The surface that this nanobody covers on a DUF1840 domain-containing protein from Gammaproteobacteria is built from short stretches of strand and their neighbouring loops. Small, hydrophobic and charged side chains lie close together there, facing the nanobody's three binding loops, CDR1, CDR2 and CDR3. All structures and binding effects described here are computed predictions, not measurements.

Target sequence: MVTFKTNSHRNIDMFTGDAHAMLKLMGLSTTVPSALRAEDVPAALERLQQAIENIQTPPQTMEPDEAEEEGDEADKPIALKTRAEPLIGLLATAARANEHVIWE

Starting nanobody: QVQLVESGGGLVQPGGSLRLSCAASGFTISRYFMYWVRQAPGKGPEWLSHMEPFTGSAKYTDSVKGRFTISRDNAKNTLYLQMNSLKPDDTAVYYCVAESFTQRGVEYWGQGTQVTVSS

Predicted complex (target, then binder):
């Protein structure tokens, strides 16, 4: 579990795998804990939004060990765009407020 | 209570070296953006260097890059500035600054330590 934090927004919790994917899409290292300076937040947000919009993939398929007959609920991946929306909200708030972001 | 105390300033000849220390209490410096800032008489503050929380990644302004090195010792909760190849233009009061990420624009400043570079 990775928690993203800034002053003017609620904390955003993610599973570690999702957090690493988001960090890579922003062009950042996957090192945790880490931080992003306020002046760098707008560019990171733009990179994330562009990466999400440019992904021309089908809805996420099941992970190899998640192919349970009944189970969309327990381990099924959610579309990457949907999982990014809470973090995009935090980054947008931080960008507008000229705030740093940390995750740990 | 948050406190930053700088030390290590003094009189040094051009070309000399000094190491400044900033002892922090009341917070963990590895979790804050830490800065060195100087102010020469009659000039505005110059933000020389910073160190990012956690990773300790460092950046420098062009006027000191290659001559000054920011570092920290997390066990001692202390920030350092190693200053080499000092010039008269480096004469200033040097401040350690800690920036909170939980409050926009909230900065904690030390009292400053005087550095004088003169032959």
């Amino acid at each position: 579990m990775v928690t993203f934090k800034t002053n003017s927004h609620r904390n955003i919790d993610m599973f570690t795998g999702d957090a690493h994917a988001m960090l890579k899409l922003m062009g950042l290292s996957t090192t945790v804990p880490s931080a992003l300076r306020a002046e760098d937040v707008p560019a990171a947000l733009e990179r994330l939004q562009q990466a999400i919009e440019n992904i021309q993939t089908p809805p996420q398929t099941m992970e190899p060990d998640e192919a349970e007959e009944e189970g969309d609920e327990a381990d099924k991946p959610i579309a990457l765009k949907t999982r990014a929306e809470p973090l995009i909200g935090l980054l947008a708030t931080a960008a507008r407020a000229n705030e740093h972001v940390i995750w740990e | 209570q948050v406190q930053l105390v700088e030390s290590g300033g003094g009189l040094v000849q051009p070309g000399g070296s000094l190491r400044l220390s900033c002892a922090a209490s009341g917070f963990t410096i590895s979790r804050y953006f830490m800065y060195w800032v100087r102010q020469a008489p009659g000039k505005g503050p110059e933000w020389l260097s910073h160190m990012e929380p956690f990773t300790g990644s460092a950046k420098y302004t062009d006027s000191v890059k290659g001559r000054f090195t920011i570092s920290r010792d997390n066990a001692k909760n202390t920030l350092y500035l190693q200053m080499n190849s000092l010039k008269p233009d480096d004469t200033a009061v040097y401040y350690c600054v800690a920036e909170s990420f939980t409050q926009r624009g909230v900065e904690y400043w030390g009292q400053g330590t005087q550095v004088t570079v003169s032959s």

Residues are numbered sequentially along each chain, not by an antibody scheme. Each design edits the incumbent, the best binder so far, and is compared with it.

## Design 1: Phe54

The edit is phenylalanine 54 to histidine, in CDR2, where the phenyl ring rests on the target's Pro33, Ser34 and Ile102. By the model, this design is less likely to bind. No reliable pose emerges, but a smaller, more polar ring plausibly suits this largely nonpolar patch less well.

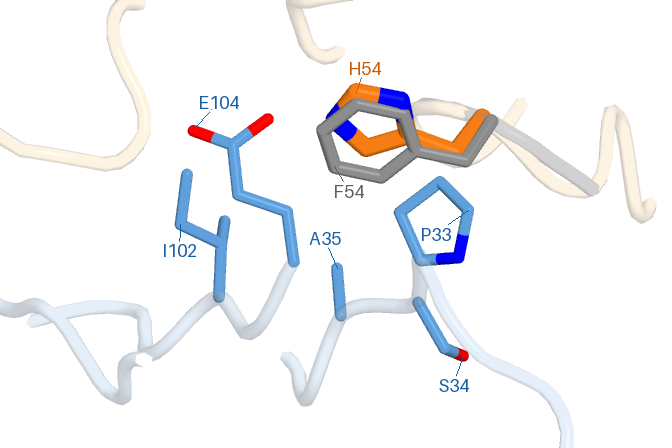
Phenylalanine 54 to histidine, overlaid on the incumbent's pose near target Pro33, Ser34 and Ile102, with the old side chain gray, the new one orange and target residues blue. Dashes in these pictures mark polar contacts in a single prediction; the text follows the consensus of the predictions, so the two can differ.

## Design 2: Arg31

In CDR1, arginine 31 to histidine replaces the residue that forms a salt bridge with the target's Glu104. The model finds binding less likely and leaves the pose uncertain. Histidine is shorter and mostly neutral, so it probably cannot sustain the charge pair.

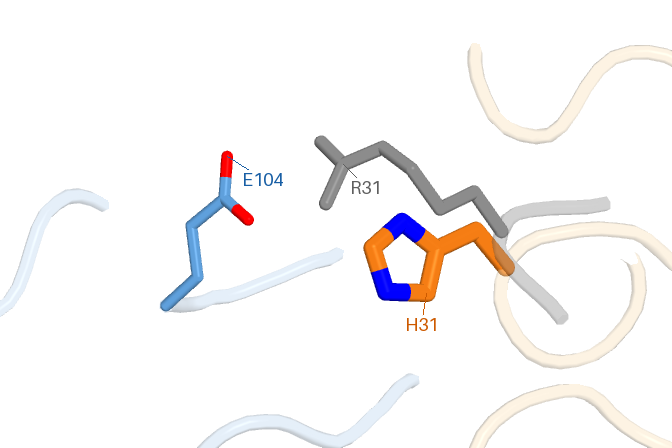
Arginine 31 to histidine, with target Glu104.

## Design 3: Phe33 and Phe54

Phenylalanine 33 to asparagine accompanies phenylalanine 54 to arginine. The first ring, in CDR1, lies against the target's Ala35, Arg37 and His100; the second covers its Pro33, Ser34 and Ile102. Predicted binding becomes less likely, with no dependable pose. Either polar replacement could cost hydrophobic packing.

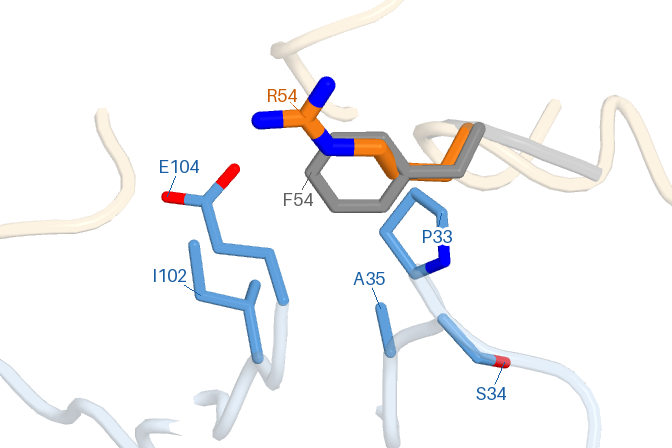
Phenylalanine 54 to arginine, overlaid on the incumbent's pose near target Pro33, Ser34 and Ile102.

## Design 4: Phe33 and Phe101

Phenylalanine 33 to isoleucine changes the side chain against the target's Ala35, Arg37 and His100, while phenylalanine 101 to tyrosine, in CDR3, changes one against its Ile102. The pair is less likely to bind, by the model. The pose is unresolved, and the loss of one ring cannot be separated from the hydroxyl added to the other.

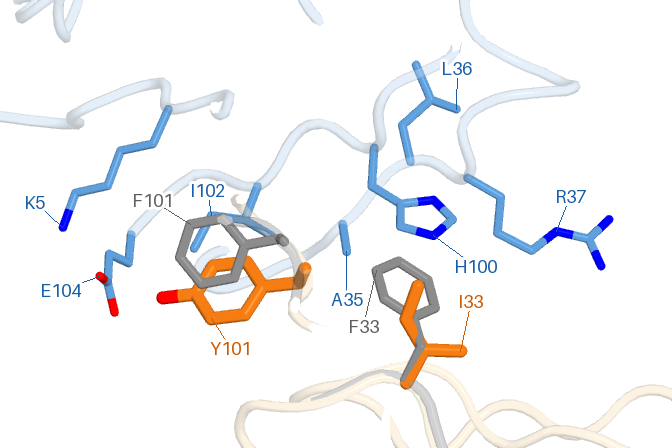
Phenylalanine 33 to isoleucine and phenylalanine 101 to tyrosine, overlaid on the incumbent's pose near target Ala35, Arg37, His100 and Ile102.

## Design 5: Arg31 and Thr55

Arginine 31 to tyrosine is combined with threonine 55 to glycine. The arginine pairs with the target's Glu104, and the threonine, in CDR2, sits against its Thr31 and Ser34. The model rates this design less likely to bind and cannot place it firmly. Losing the charge, the threonine's packing or both could explain this.

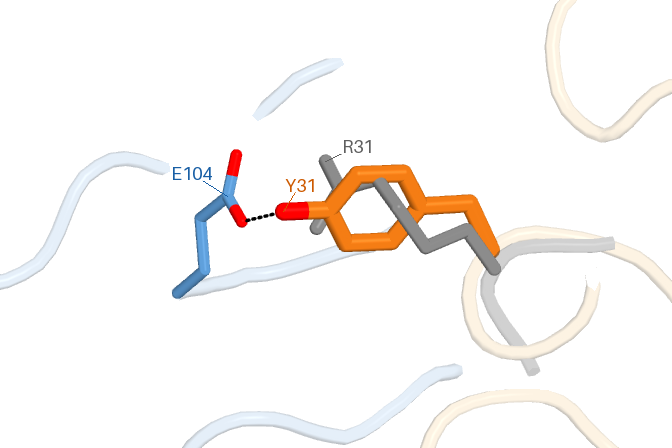
Arginine 31 to tyrosine, beside target Glu104.

## Design 6: Arg104

Arginine 104 to isoleucine alters a CDR3 residue that only grazes the target's Asn98. Binding is predicted to be less likely, and no clear pose forms. So light a contact does not explain the result.

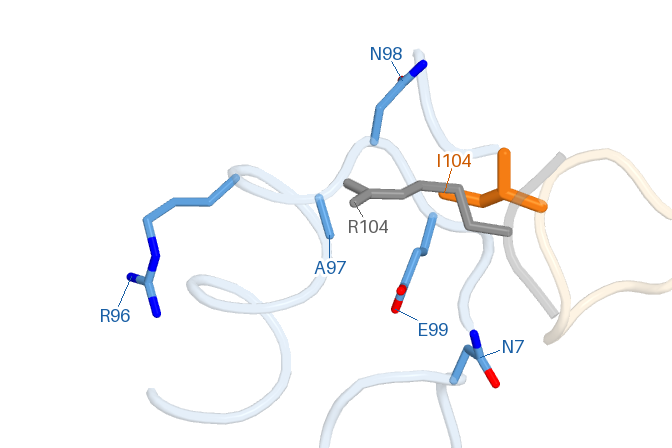
Arginine 104 to isoleucine, near target Asn7, Asn98 and Glu99.

## Design 7: Glu52 and Gln103

The edits are glutamate 52 to tyrosine, in CDR2, and glutamine 103 to glycine, in CDR3. The glutamate brushes the target's Ala35 and Arg37, the glutamine its Asn7. By the model, the result is less likely to bind. Its pose is uncertain; a bulky ring might crowd the interface, or glycine might loosen the loop.

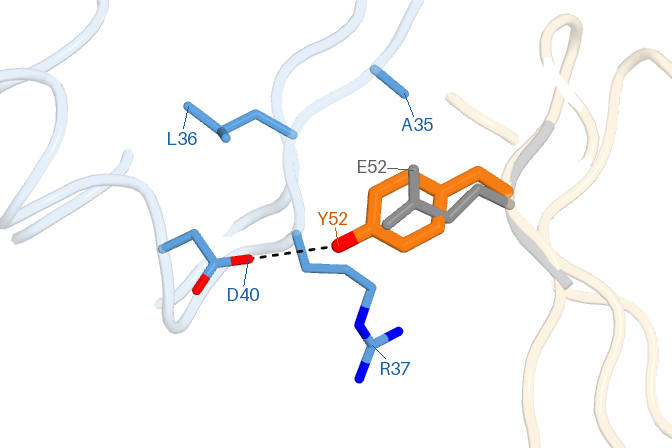
Glutamate 52 to tyrosine, near target Ala35, Arg37 and Asp40.

## Design 8: Phe54 and Thr102

Phenylalanine 54 to arginine returns, now with threonine 102 to aspartate in CDR3. The ring covers the target's Pro33, Ser34 and Ile102, whereas the threonine just reaches its Asn7. The model again makes binding less likely, without a settled pose. Putting a charge on the nonpolar patch is a plausible cause, though it is not isolated.

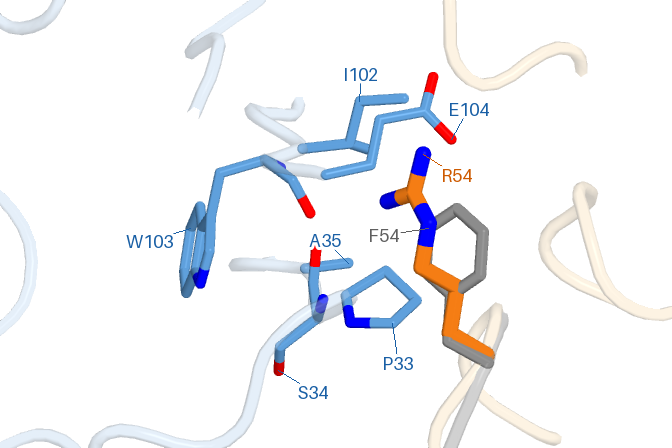
Phenylalanine 54 to arginine, overlaid on the incumbent's pose beside target Pro33, Ile102 and Glu104.

## Design 9: Phe54

Phenylalanine 54 to alanine leaves a methyl group where the ring meets the target's Pro33, Ser34 and Ile102. This design is less likely to bind in the model, and its placement is unreliable. Together with the histidine and arginine variants, it suggests that the patch needs both bulk and nonpolar character.

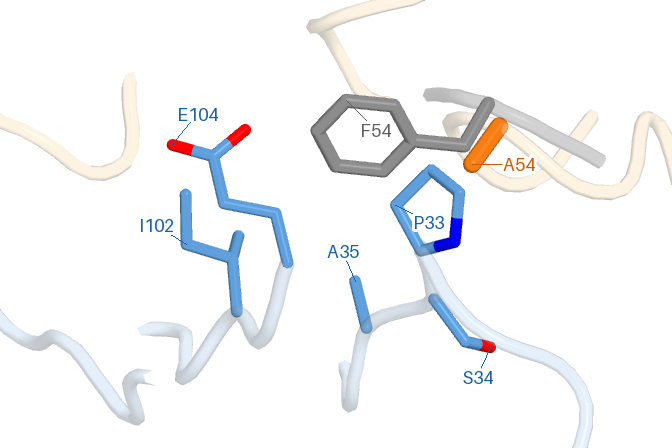
Phenylalanine 54 to alanine, near target Pro33, Ser34 and Ile102.

## Design 10: Phe33 and Tyr35

Phenylalanine 33 to tyrosine comes with tyrosine 35 to serine. Phe33 contacts the target's Ala35, Arg37 and His100, and Tyr35 skims that same histidine. The predicted chance of binding falls, and no trustworthy pose remains. Moving a hydroxyl in and a neighbouring ring out may disturb CDR1's fit, with neither edit singled out.

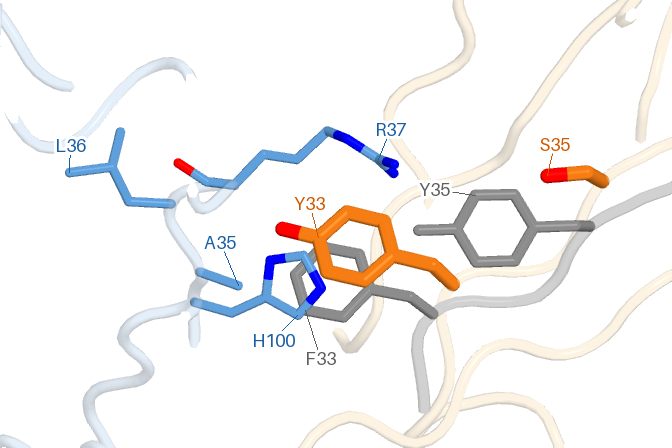
Phenylalanine 33 to tyrosine and tyrosine 35 to serine, near target Ala35, Arg37 and His100.

## Design 11: Pro53 and Arg104

Proline 53 to tryptophan, in CDR2, is paired with arginine 104 to leucine. The proline nestles against the target's Ala35, and the arginine lightly meets its Asn98. The model judges binding less likely and offers no firm pose. Tryptophan may be too large for the proline's place, although the leucine could also contribute.

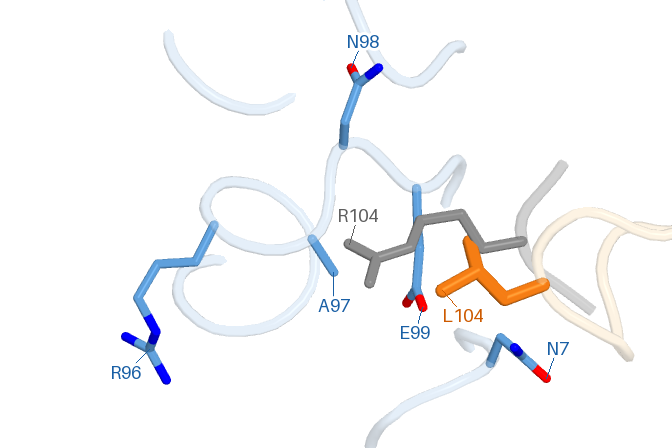
Arginine 104 to leucine, near target Asn7, Asn98 and Glu99.

## Design 12: Pro53

Proline 53 to arginine is the only edit, at the contact with the target's Ala35. It leaves the nanobody less likely to bind, by the model, and the pose unresolved. Proline is compact and restricts the backbone, so both long replacements may sacrifice a close fit or the shape of CDR2.

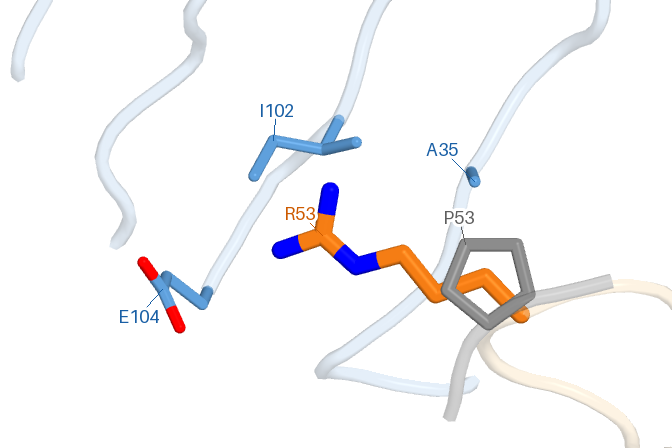
Proline 53 to arginine, overlaid on the incumbent's pose near target Ala35, Ile102 and Glu104.

## Design 13: Phe101

Phenylalanine 101 to tryptophan enlarges the CDR3 ring that leans on the target's Ile102. By the model, this design is more likely to bind, and it becomes the incumbent. The indole keeps that contact and extends over the target's Lys5 and Thr6. The wider coverage probably outweighs the loss of packing between the binder's Phe33 and the target's Ala35.

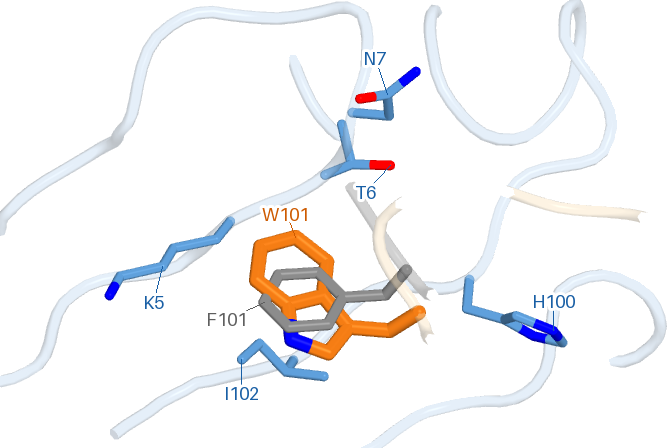
Phenylalanine 101 to tryptophan, with target Lys5, Thr6 and Ile102.

## Design 14: Arg31 and Thr102

With Trp101 in place, arginine 31 to tyrosine is joined by threonine 102 to tyrosine. The arginine bridges to the target's Glu104; the threonine makes glancing contact with its Asn7. The model finds this design far less likely to bind and cannot settle its pose. Loss of the salt bridge fits the earlier edits at position 31, but added bulk at 102 may share the blame.

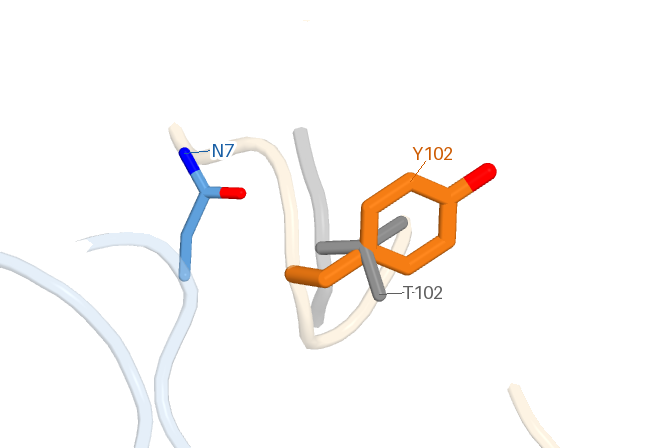
Threonine 102 to tyrosine, beside target Asn7.

## Design 15: Glu52

Glutamate 52 to leucine replaces an acid in only marginal contact with the target's Ala35 and Arg37. Binding becomes far more likely, by the model, and the edit joins Trp101 in the incumbent. Leucine packs against the target's Arg37, and the binder's Phe33 regains its contact with the target's Ala35.

An acid might seem the natural partner for arginine, but this glutamate forms no salt bridge. Leucine probably uses the arginine's hydrocarbon stem instead and avoids burying an unpaired charge, with less bulk than the earlier tyrosine.

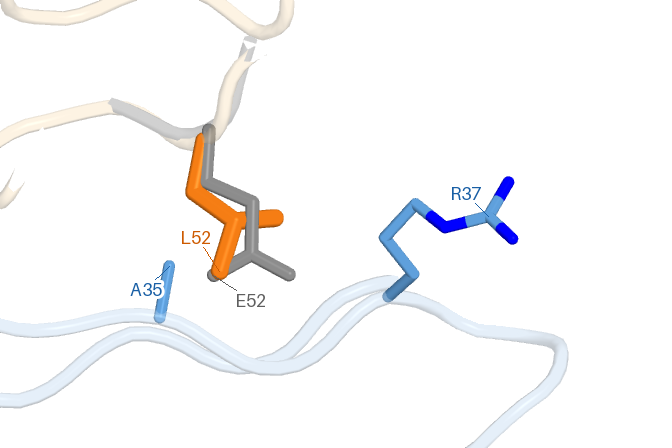
Glutamate 52 to leucine, with target Ala35 and Arg37.

## Design 16: Leu52 and Arg104

The edits are leucine 52 to isoleucine and arginine 104 to lysine. Leu52 lies on the target's Arg37, while in this incumbent Arg104 forms a salt bridge with the target's Glu39 and a hydrogen bond to its Asn98 backbone. These conservative swaps make binding less likely in the model. Isoleucine still meets the target's Arg37, but lysine merely grazes its Glu99. Losing the polar contacts without replacement may be the cause, though isoleucine's different branching could matter too.

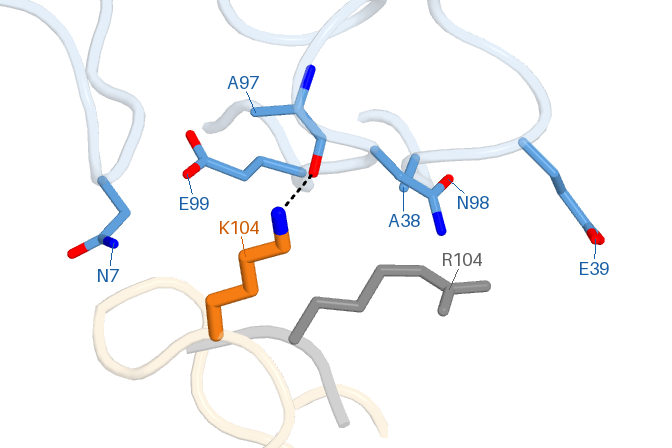
Arginine 104 to lysine, near target Glu39, Asn98 and Glu99.

## Design 17: Phe33

Phenylalanine 33 to tyrosine, now alone, adds a hydroxyl to the ring against the target's Ala35, Arg37 and His100. The model rates the design less likely to bind. Tyrosine keeps those contacts, adds packing on the target's Leu36 and hydrogen-bonds to the backbone of its Leu36 and Val101. The contacts do not explain the decline; perhaps the new bonds fail to repay the cost of stripping water from the hydroxyl.

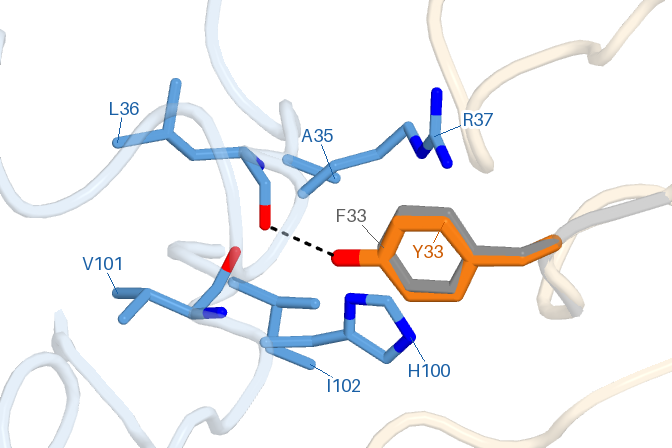
Phenylalanine 33 to tyrosine, with target Leu36, Arg37, His100 and Val101.

## Design 18: Thr102 and Arg104

Threonine 102 to alanine accompanies arginine 104 to proline. The threonine has a backbone hydrogen bond with the target's Asn7, and the arginine engages its Glu39 and Asn98. This design is more likely to bind, by the model, and both edits enter the incumbent. Alanine only brushes the target's Asn7, while proline packs on its Asn7 and Glu99. Close packing and a stiffer CDR3, which isoleucine, leucine and lysine would not provide in the same way, may compensate for the lost polar bonds. Neither edit can be credited alone.

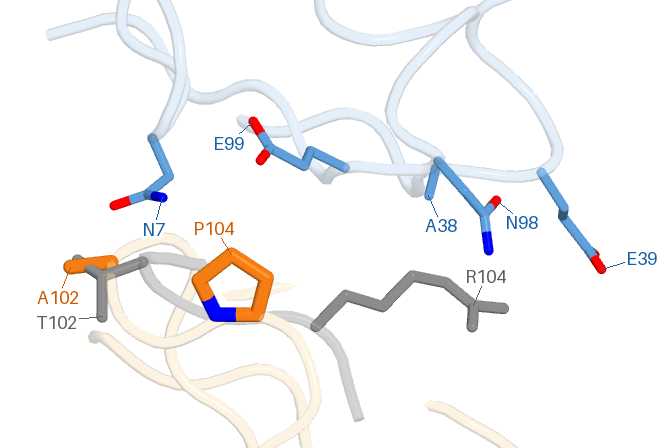
Threonine 102 to alanine and arginine 104 to proline, near target Asn7, Glu39 and Glu99.

## Design 19: Arg31

Arginine 31 to aspartate reverses the charge that pairs with the target's Glu104. By the model, the nanobody is far less likely to bind. Aspartate holds no stable contact with the target, probably because it forfeits the salt bridge and sets one acid facing another.

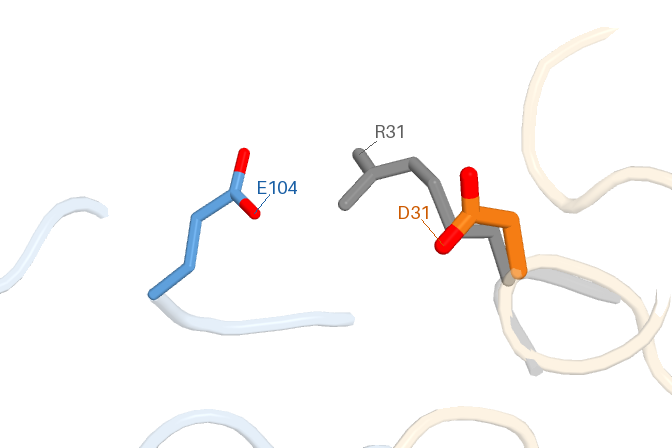
Arginine 31 to aspartate, with target Glu104.

## The best design and the target's preferences

Design 18 is the best overall, carrying Leu52, Trp101, Ala102 and Pro104. The model places its interface confidently and finds it far more likely to bind than the starting nanobody.

Its sequence: QVQLVESGGGLVQPGGSLRLSCAASGFTISRYFMYWVRQAPGKGPEWLSHMLPFTGSAKYTDSVKGRFTISRDNAKNTLYLQMNSLKPDDTAVYYCVAESWAQPGVEYWGQGTQVTVSS

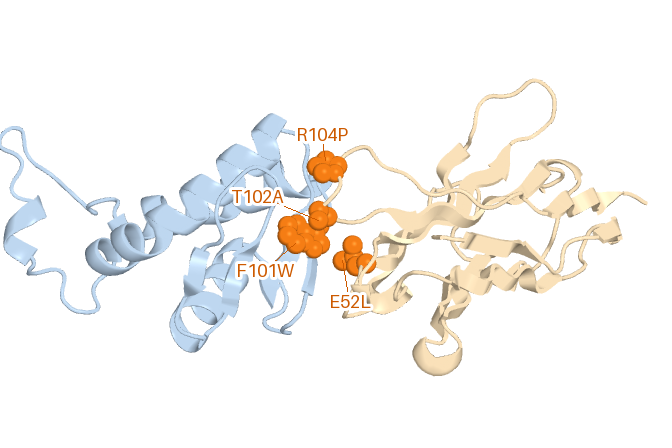
The final complex, with the target pale blue, the binder pale orange and side chains that differ from the start as orange spheres.

The predictions favor nonpolar side chains of well-matched size. In the binder, Phe33 covers the target's Ala35, Arg37, His100 and Ile102; Leu52 lies along its Arg37; Pro53 fits its Ala35; and Phe54 covers its Pro33, Ser34 and Ile102. In CDR3, the broad ring of Trp101 spans the target's Lys5, Thr6 and Ile102, and Pro104, favored in combination with Ala102, meets its Asn7 and Glu99.

Around this packing, the predictions favor keeping the binder's Arg31 opposite the target's Glu104. The binder's His50 and Glu99 hydrogen-bond to the target's Arg37 and His100 respectively, and its Thr55 rests on the target's Thr31 and Ser34, though none of these three is tested alone.

The changes to avoid in the binder, by the model, are removing or reversing the charge at 31, restoring the acid at 52, placing long side chains at 53, shrinking the ring at 54 or making it polar, and adding a hydroxyl at 33, even when it brings new hydrogen bonds.